Biochemist: A tyrosine on a helix stands out at this site on bacterial phosphopantetheine adenylyltransferase, among hydrophobic neighbours and charged loops.

The target is: MKKRIAVYPGSFDPVTYGHLDIIRRGLEVFDELVIAVARNSEKKGLFSIPERIELLERLVDNKRVRIETFDGLLVDFVLSHGSRVILRGLRAVSDFEYEFMLAQTNRAMHDEVETMFMMTSVPYVYLSSTVVKEIATLGGPVETFVPPAVQDALKKKLSQN

The starting binder, a nanobody numbered sequentially along its chain, is: EVQLLESGGGEVQPGGSLRLSCAASGFTITGYAASWYRQAPGKQREWVSVIGRRGKTRYAESVKGRFTISRDNAKNTLYLQMSSLRAEDTAVYYCVREDGPEGILLSKSDLYWGQGTLVTVKP

In silico complex, binder last:
Amino acid sequence: MKKRIAVYPGSFDPVTYGHLDIIRRGLEVFDELVIAVARNSEKKGLFSIPERIELLERLVDNKRVRIETFDGLLVDFVLSHGSRVILRGLRAVSDFEYEFMLAQTNRAMHDEVETMFMMTSVPYVYLSSTVVKEIATLGGPVETFVPPAVQDALKKKLSQN
Amino acid sequence: EVQLLESGGGEVQPGGSLRLSCAASGFTITGYAASWYRQAPGKQREWVSVIGRRGKTRYAESVKGRFTISRDNAKNTLYLQMSSLRAEDTAVYYCVREDGPEGILLSKSDLYWGQGTLVTVKP
């Protein structure tokens, strides 16, 4: 009766349909997911960490999903949550060679932690938070990329400049 | 501007010691996890050691017990103390700031690399 828990790390700045797709499909493989929101410097993101968490909590209303920030090393966070699995999404724009190096680095840090990759669904293979922010900044439509709550959050954030 | 400047490399005899330094500017080093990587000629870059934001350290098995990562918060500087050096430790050593989650694993843009410093262990 051991629950299989995966940790899905990311910036989620903002969360996109690509992220939500990975979360939904991850729950078909794992019993629980921990969405680990990256604690970047405040200067690197469009949305603050609390804003990112609020959006995720509104969009991922599922008892099998926890949303947390972490401080320290990813492998330590993974183990402290009873997990041995880092879940990563791969998109057409992903640098697979770099993702491979990073996965091997985490294994070198702790050999019980594995990185599992999930390819994004076809509609989202070119989707990234960066692309969404670029389109929104130029006044372009983003409804096919992010849910309405995120669309509203983008409008508010970009109108404040 | 964010900068990482490694120093302290050089030639050393087997069994010898060196201390590598990485001066950070444009950011506070304790705000990030920071690591050392190395690349021997003809080899892929490999991770050597990391110090997390809270000061927890980890080491690659090949250097455990011989290398010590540390930082001086007042000097905004990362260090790698290397002892009992061997021929296989010959490499260019890179200081790395980790911009992603407090771990090294979101994307290539989450790693900010210094220019490297050469360590040569000669008989």

Structural biologist: That is the target's Tyr98. The structures and binding effects here are computational predictions, with no experimental measurements behind them. Every mutation is in the binder.

Biochemist: Would valine in place of Ala33, lysine in place of Arg54 and serine in place of Leu106 change binding?

Structural biologist: Essentially no, by prediction, so the start remains the running best. In CDR3, Leu106 rests against target Pro9, Gly10 and Ala38, whereas serine hydrogen-bonds to target Arg91. Lys54 loses arginine's salt bridge to target Asp71, and Val33 grazes target Gly72 and Leu73. The binder also shifts, perhaps offsetting the losses.

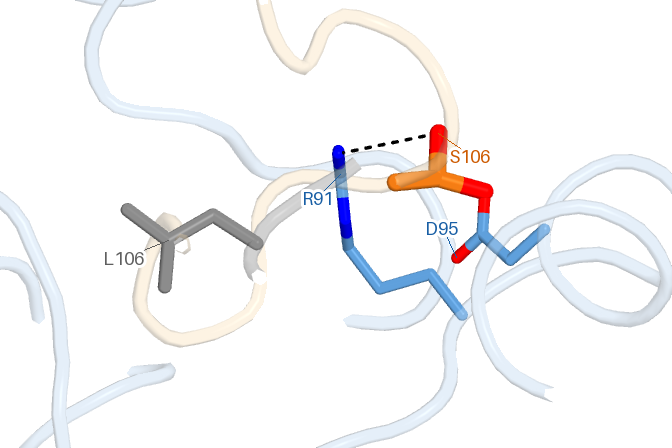
Serine (orange) in place of Leu106 (gray), with target Arg91 and Asp95 (blue), the old binder overlaid on the new pose. The close-ups each come from a single predicted structure, whose polar contacts are dashed; only those that persist from model to model count as bonds in the text.

Biochemist: Suppose we put serine in place of Lys56, aspartate in place of Gly100 and tyrosine in place of Glu102. An upgrade?

Structural biologist: No, a predicted downgrade, with no reliable placement. Originally, Lys56 pairs with target Asp76, Gly100 has no steady contact, and Glu102 makes a backbone hydrogen bond with target Leu74. The hold on that stretch may suffer.

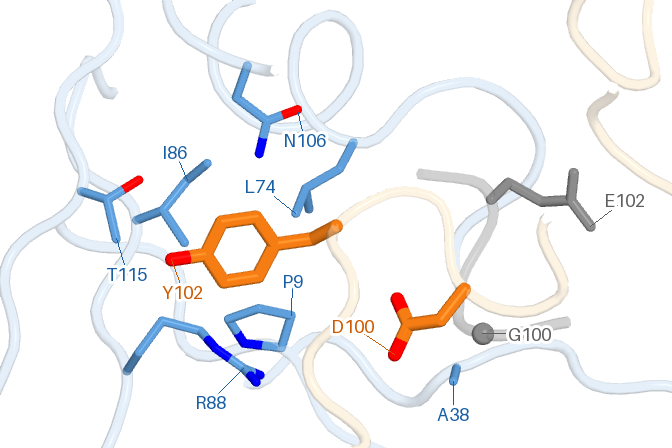
Tyrosine and aspartate in place of Glu102 and Gly100, overlaid on the earlier pose near target Leu74 and Arg88.

Biochemist: With lysine in place of Tyr32, asparagine in place of Arg58 and phenylalanine in place of Leu105, how does binding compare?

Structural biologist: It is predicted to be worse, and the new contacts are uncertain. Asparagine cannot reproduce Arg58's salt bridge to target Asp76, and phenylalanine might crowd target Leu102 and Asn106, where Leu105 sits. Tyr32 only brushes target Ser41.

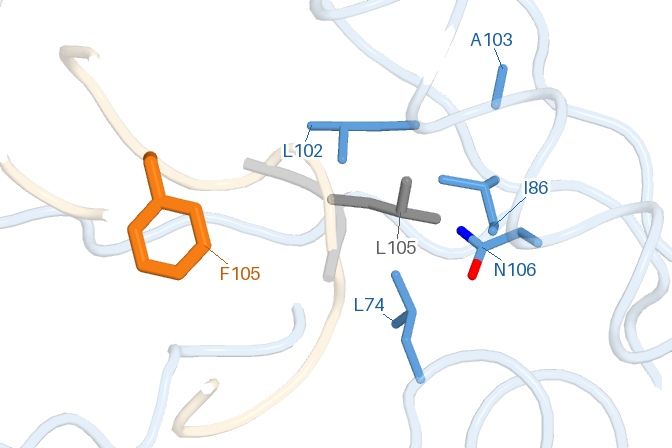
Phenylalanine in place of Leu105, overlaid on the earlier pose near target Leu102 and Asn106.

Biochemist: Is alanine in place of Gly52, with glycine in place of Asp99, harmful or helpful?

Structural biologist: Harmful, the prediction suggests, and no dependable complex emerges. The old contacts explain little: Gly52 in CDR2 has no steady partner, and Asp99 in CDR3 just reaches target Asn40.

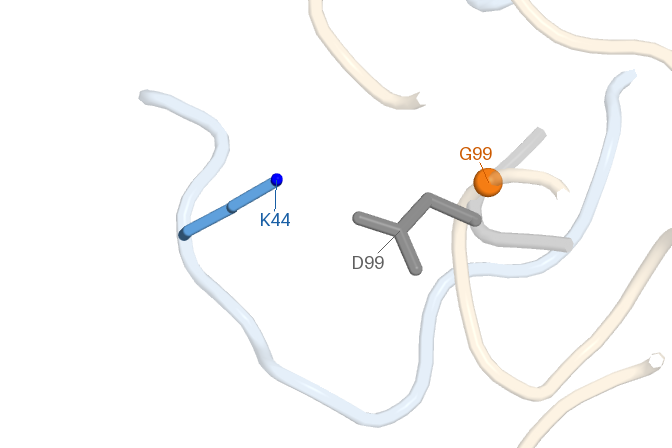
Glycine in place of Asp99, with target Lys44.

Biochemist: Would arginine in place of Lys56 and tryptophan in place of Arg58 make it bind any differently?

Structural biologist: Yes, more weakly as modelled, with its position unresolved. Both original CDR2 residues form salt bridges with target Asp76. Keeping a positive charge at 56 apparently cannot make up for a bulky, neutral ring at 58.

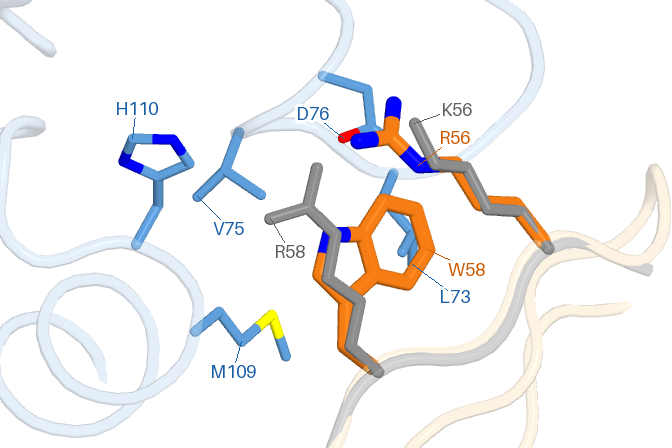
Tryptophan and arginine in place of Arg58 and Lys56, overlaid on the earlier pose near target Leu73 and Asp76.

Biochemist: Suppose we put proline in place of Ser107 and leucine in place of Lys108. Is that an upgrade?

Structural biologist: No, a computed downgrade, without a trustworthy pose. Lys108 pairs with target Asp95 and lies against target Tyr98, while Ser107 only skims the surface. Leucine removes the charge, and proline may distort CDR3.

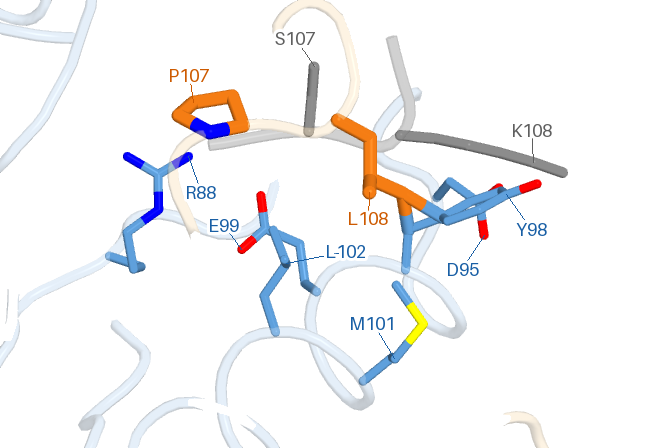
Leucine and proline in place of Lys108 and Ser107, with target Asp95 and Tyr98.

Biochemist: With valine in place of Glu98 and aspartate in place of Ser109, how does it compare?

Structural biologist: It is predicted to bind better, and becomes the running best. Neither CDR3 position touches the target steadily, before or after, so contacts do not explain this. An effect on loop shape is possible.

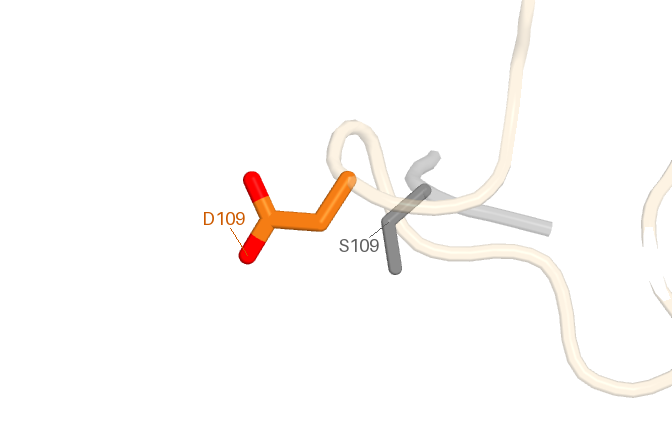
Aspartate in place of Ser109, with no target residue close enough to draw.

Biochemist: Are valine in place of Tyr32, methionine in place of Ile104 and isoleucine in place of Leu111 harmful or helpful?

Structural biologist: Neither, by prediction, so they are not kept. Val32 still touches target Glu42 but lacks the hydrogen bond tyrosine now makes there. Met104 extends the packing from target Leu74 to Pro9, Ala38 and Phe70, and Ile111 stays against target Tyr98. Gain and loss may cancel.

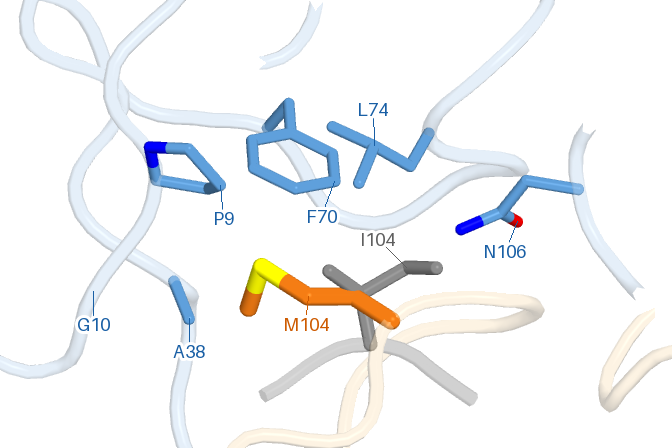
Methionine in place of Ile104, with target Pro9, Ala38, Phe70 and Leu74.

Biochemist: Would aspartate in place of Gly31, proline in place of Val50 and tyrosine in place of Arg53 alter binding?

Structural biologist: Yes, predicted binding is far weaker, with no convincing arrangement. Beforehand, Gly31's backbone hydrogen-bonds to target Ser41, Val50 meets target Met109, and Arg53 pairs with target Asp71. Losing that charge could matter, as could putting proline in a strand.

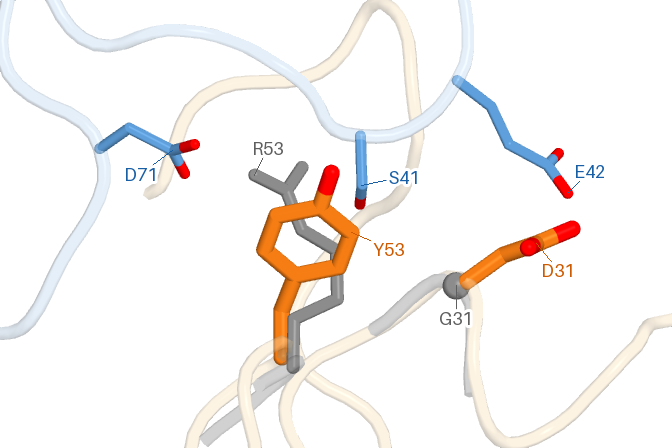
Tyrosine and aspartate in place of Arg53 and Gly31, overlaid on the earlier pose near target Ser41, Glu42 and Asp71.

Biochemist: Suppose we put glutamate in place of Arg53 and valine in place of Leu105. An upgrade?

Structural biologist: No, a modelled downgrade, of uncertain geometry. Glutamate would probably repel target Asp71, arginine's salt-bridge partner. Leu105 only grazes target Arg88 in the running best, so the charge reversal seems the likelier cause.

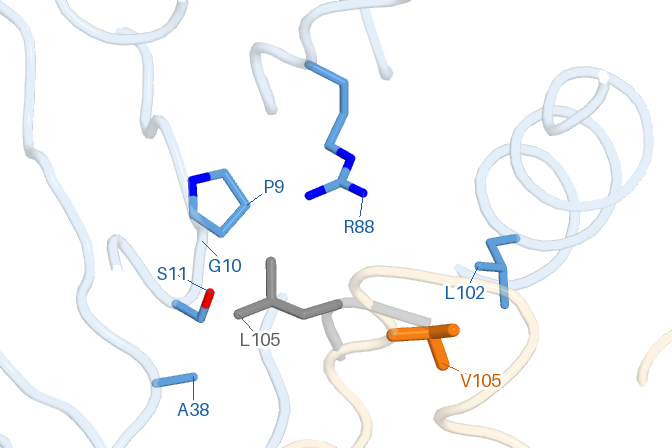
Valine in place of Leu105, with target Pro9, Arg88 and Leu102.

Biochemist: With glycine in place of Arg58, glutamate in place of Asp99 and proline in place of Gly100, how does binding fare?

Structural biologist: Far worse in the prediction, which cannot place the binder reliably. Glycine removes the side chain that engages target Leu73 and Asp76. Asp99 and Gly100 contribute little direct contact, though proline could restrict their loop.

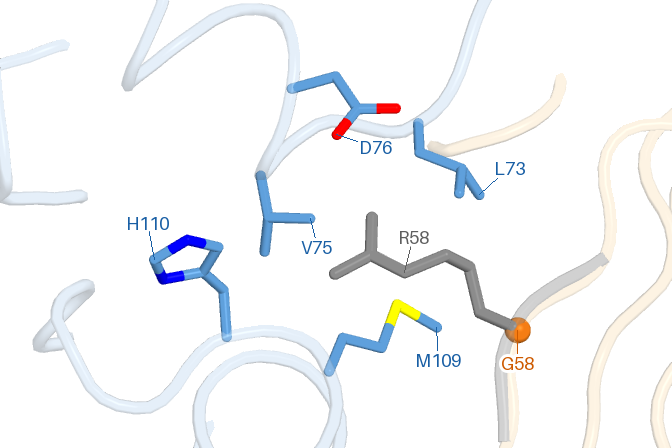
Glycine in place of Arg58, overlaid on the earlier pose near target Leu73 and Asp76.

Biochemist: Are histidine in place of Arg58, lysine in place of Glu102 and phenylalanine in place of Leu105 harmful or helpful?

Structural biologist: Harmful, as computed, and the interface is unresolved. Histidine, shorter and mostly neutral, is probably a poor partner for target Asp76. This round also reverses a charge beside target Gly72 and Leu73 and adds bulk near target Arg88, so the cause is unclear.

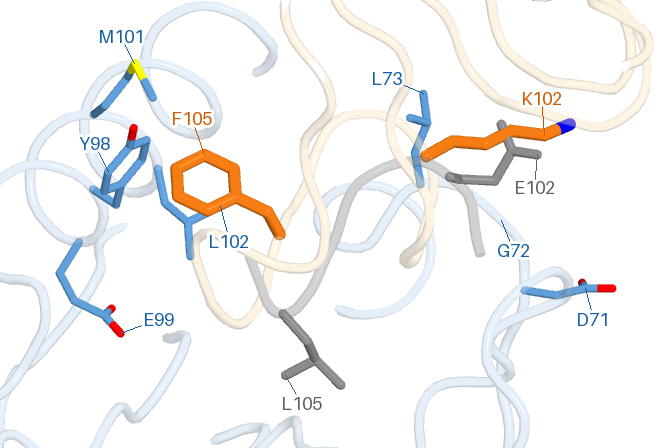
Phenylalanine and lysine in place of Leu105 and Glu102, with target Gly72, Leu73 and Tyr98.

Biochemist: Would tryptophan in place of Lys56, valine in place of Leu105 and phenylalanine in place of Leu111 make it bind differently?

Structural biologist: Yes, more strongly by prediction, and all three carry forward. Trp56 trades the salt bridge to target Asp76 for packing against target Leu73. Val105 settles on target Tyr98 and Leu102, and Phe111 reaches both, where leucine met only Tyr98. Hydrophobic burial plausibly outweighs the losses, which include Val50's contact with target Met109.

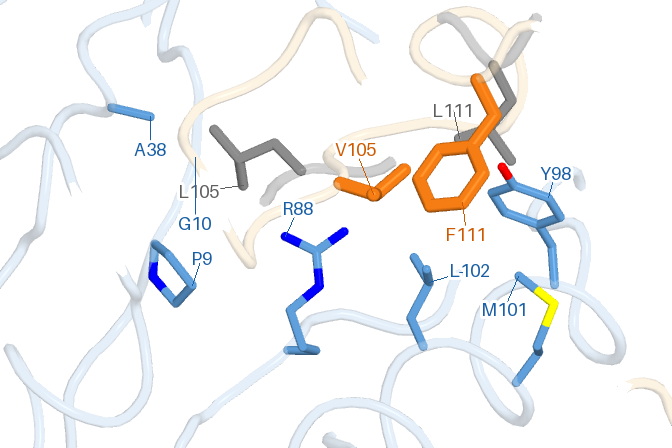
Valine and phenylalanine in place of Leu105 and Leu111, with target Arg88, Tyr98 and Leu102.

Biochemist: Suppose we put glutamate in place of Arg58, tyrosine in place of Glu102 and serine in place of Asp109. An upgrade?

Structural biologist: No, a large predicted downgrade, with no credible pose. Glu58 would bring a like charge to target Asp76, where arginine forms a salt bridge. Replacing Glu102, which lies against target Gly72, may contribute, as may changing the contact-free Asp109.

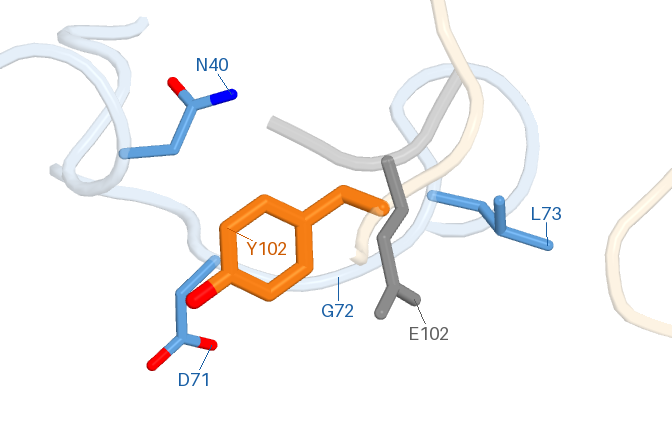
Tyrosine in place of Glu102, with target Asp71, Gly72 and Leu73.

Biochemist: With methionine in place of Arg58, asparagine in place of Glu102 and threonine in place of Val105, how does it compare?

Structural biologist: It is expected to bind worse. Met58 touches target Leu73 and Met109 but loses the salt bridge to Asp76. Polar Thr105 leaves target Tyr98 and scarcely reaches Leu102. Asn102 gains a hydrogen bond to target Asp71's backbone, apparently too little compensation.

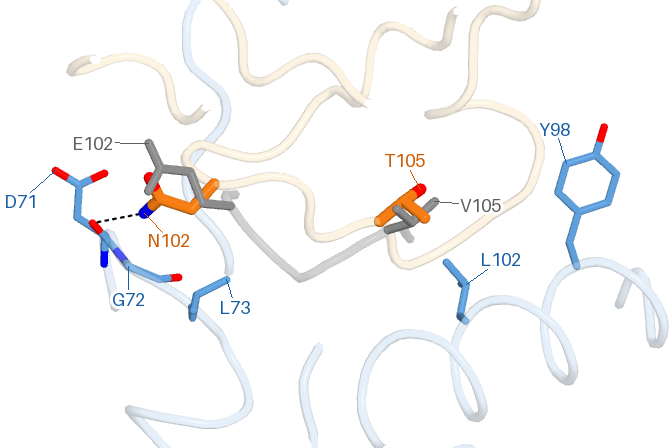
Asparagine and threonine in place of Glu102 and Val105, with target Asp71, Tyr98 and Leu102.

Biochemist: Are lysine in place of Arg58, arginine in place of Glu102 and leucine in place of Ile104 harmful or helpful?

Structural biologist: Harmful, by prediction, although Arg102 gains a salt bridge to target Asp71. Leu104 moves from target Leu74 to Thr105 and Met109. Lys58 keeps target Leu73 and hydrogen-bonds to target His110 but no longer pairs with Asp76, hinting that arginine's shape matters alongside its charge.

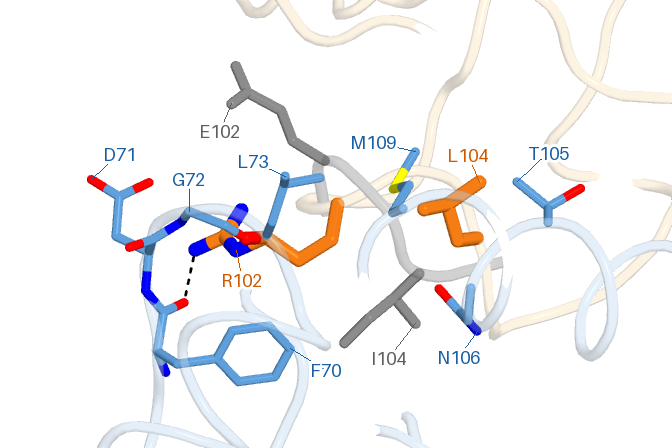
Arginine and leucine in place of Glu102 and Ile104, with target Asp71, Thr105 and Met109.

Biochemist: Would tyrosine in place of Arg58, serine in place of Pro101 and proline in place of Lys108 change binding?

Structural biologist: Yes, computed binding is far weaker, and the placement is doubtful. The charges that pair with target Asp76 and Asp95 disappear, along with the proline ring against target Ala38 and Asn40. Any of these losses could contribute.

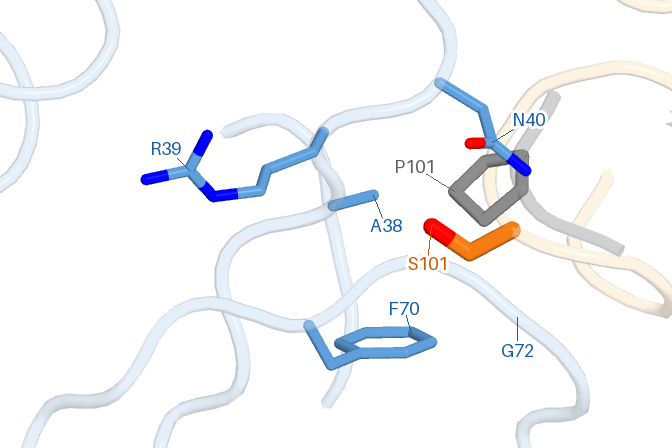
Serine in place of Pro101, with target Ala38, Asn40 and Phe70.

Biochemist: Suppose we put serine in place of Ala33, leucine in place of Val105 and asparagine in place of Asp110. An upgrade?

Structural biologist: Yes, a large predicted upgrade, and the new running best. Position 105, leucine again, now lies against target Tyr98 and Glu99 rather than Tyr98 and Leu102, and its backbone hydrogen-bonds to target Arg88. Asn110 newly brushes target Asn40 and Lys43, while position 33 still has no steady contact. Elsewhere, Tyr32 regains target Glu42, and Arg53 and Pro101 engage target Asp71. The loops may seat better overall, but no single mutation can take the credit.

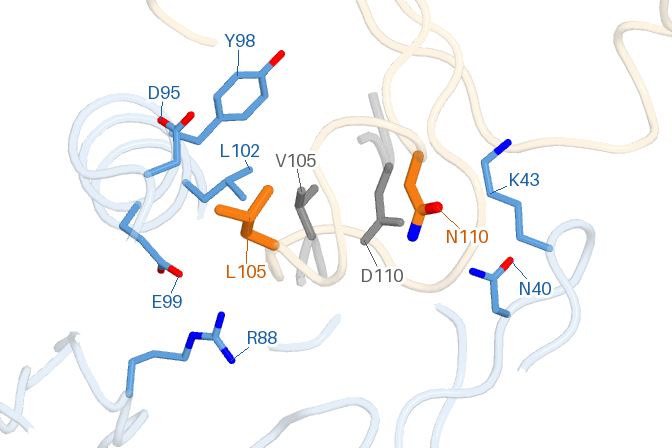
Leucine and asparagine in place of Val105 and Asp110, with target Asn40, Lys43, Arg88, Tyr98 and Glu99.

Biochemist: Which design ranks highest overall?

Structural biologist: That one, predicted to bind far better than the start, with a confidently modelled interface. It carries Ser33, Trp56, Val98, Asp109, Asn110 and Phe111.

Its sequence is: EVQLLESGGGEVQPGGSLRLSCAASGFTITGYSASWYRQAPGKQREWVSVIGRRGWTRYAESVKGRFTISRDNAKNTLYLQMSSLRAEDTAVYYCVRVDGPEGILLSKDNFYWGQGTLVTVKP

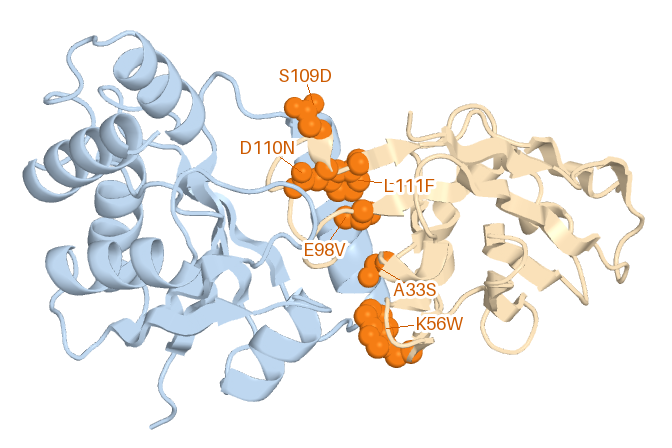
The final complex, target pale blue and binder pale orange, with side chains that differ from the start as orange spheres.

Biochemist: What does this target want from a binder?

Structural biologist: The predictions favor hydrophobic cover for its helical face: Leu105, Phe111 and Trp113 around target Tyr98, and framework Trp47 against target Thr105, Ala108 and Met109. Trp56 covers target Leu73, while nonpolar Pro101, Ile104 and Leu106 fill the region around target Pro9 and Ala38. CDR3 backbone hydrogen bonds to target Gly72, Leu74, Arg88 and Asn106 complete the fit.

They also favor positive partners for the target's aspartates: Arg53 for Asp71, Arg58 for Asp76 and Lys108 for Asp95. Avoid replacing those partners or Glu102, and avoid new prolines in the CDRs. Every variant that does so ranks lower, though always alongside other mutations. An extra contact does not guarantee better predicted binding, and CDR3 positions with no steady contact can still matter.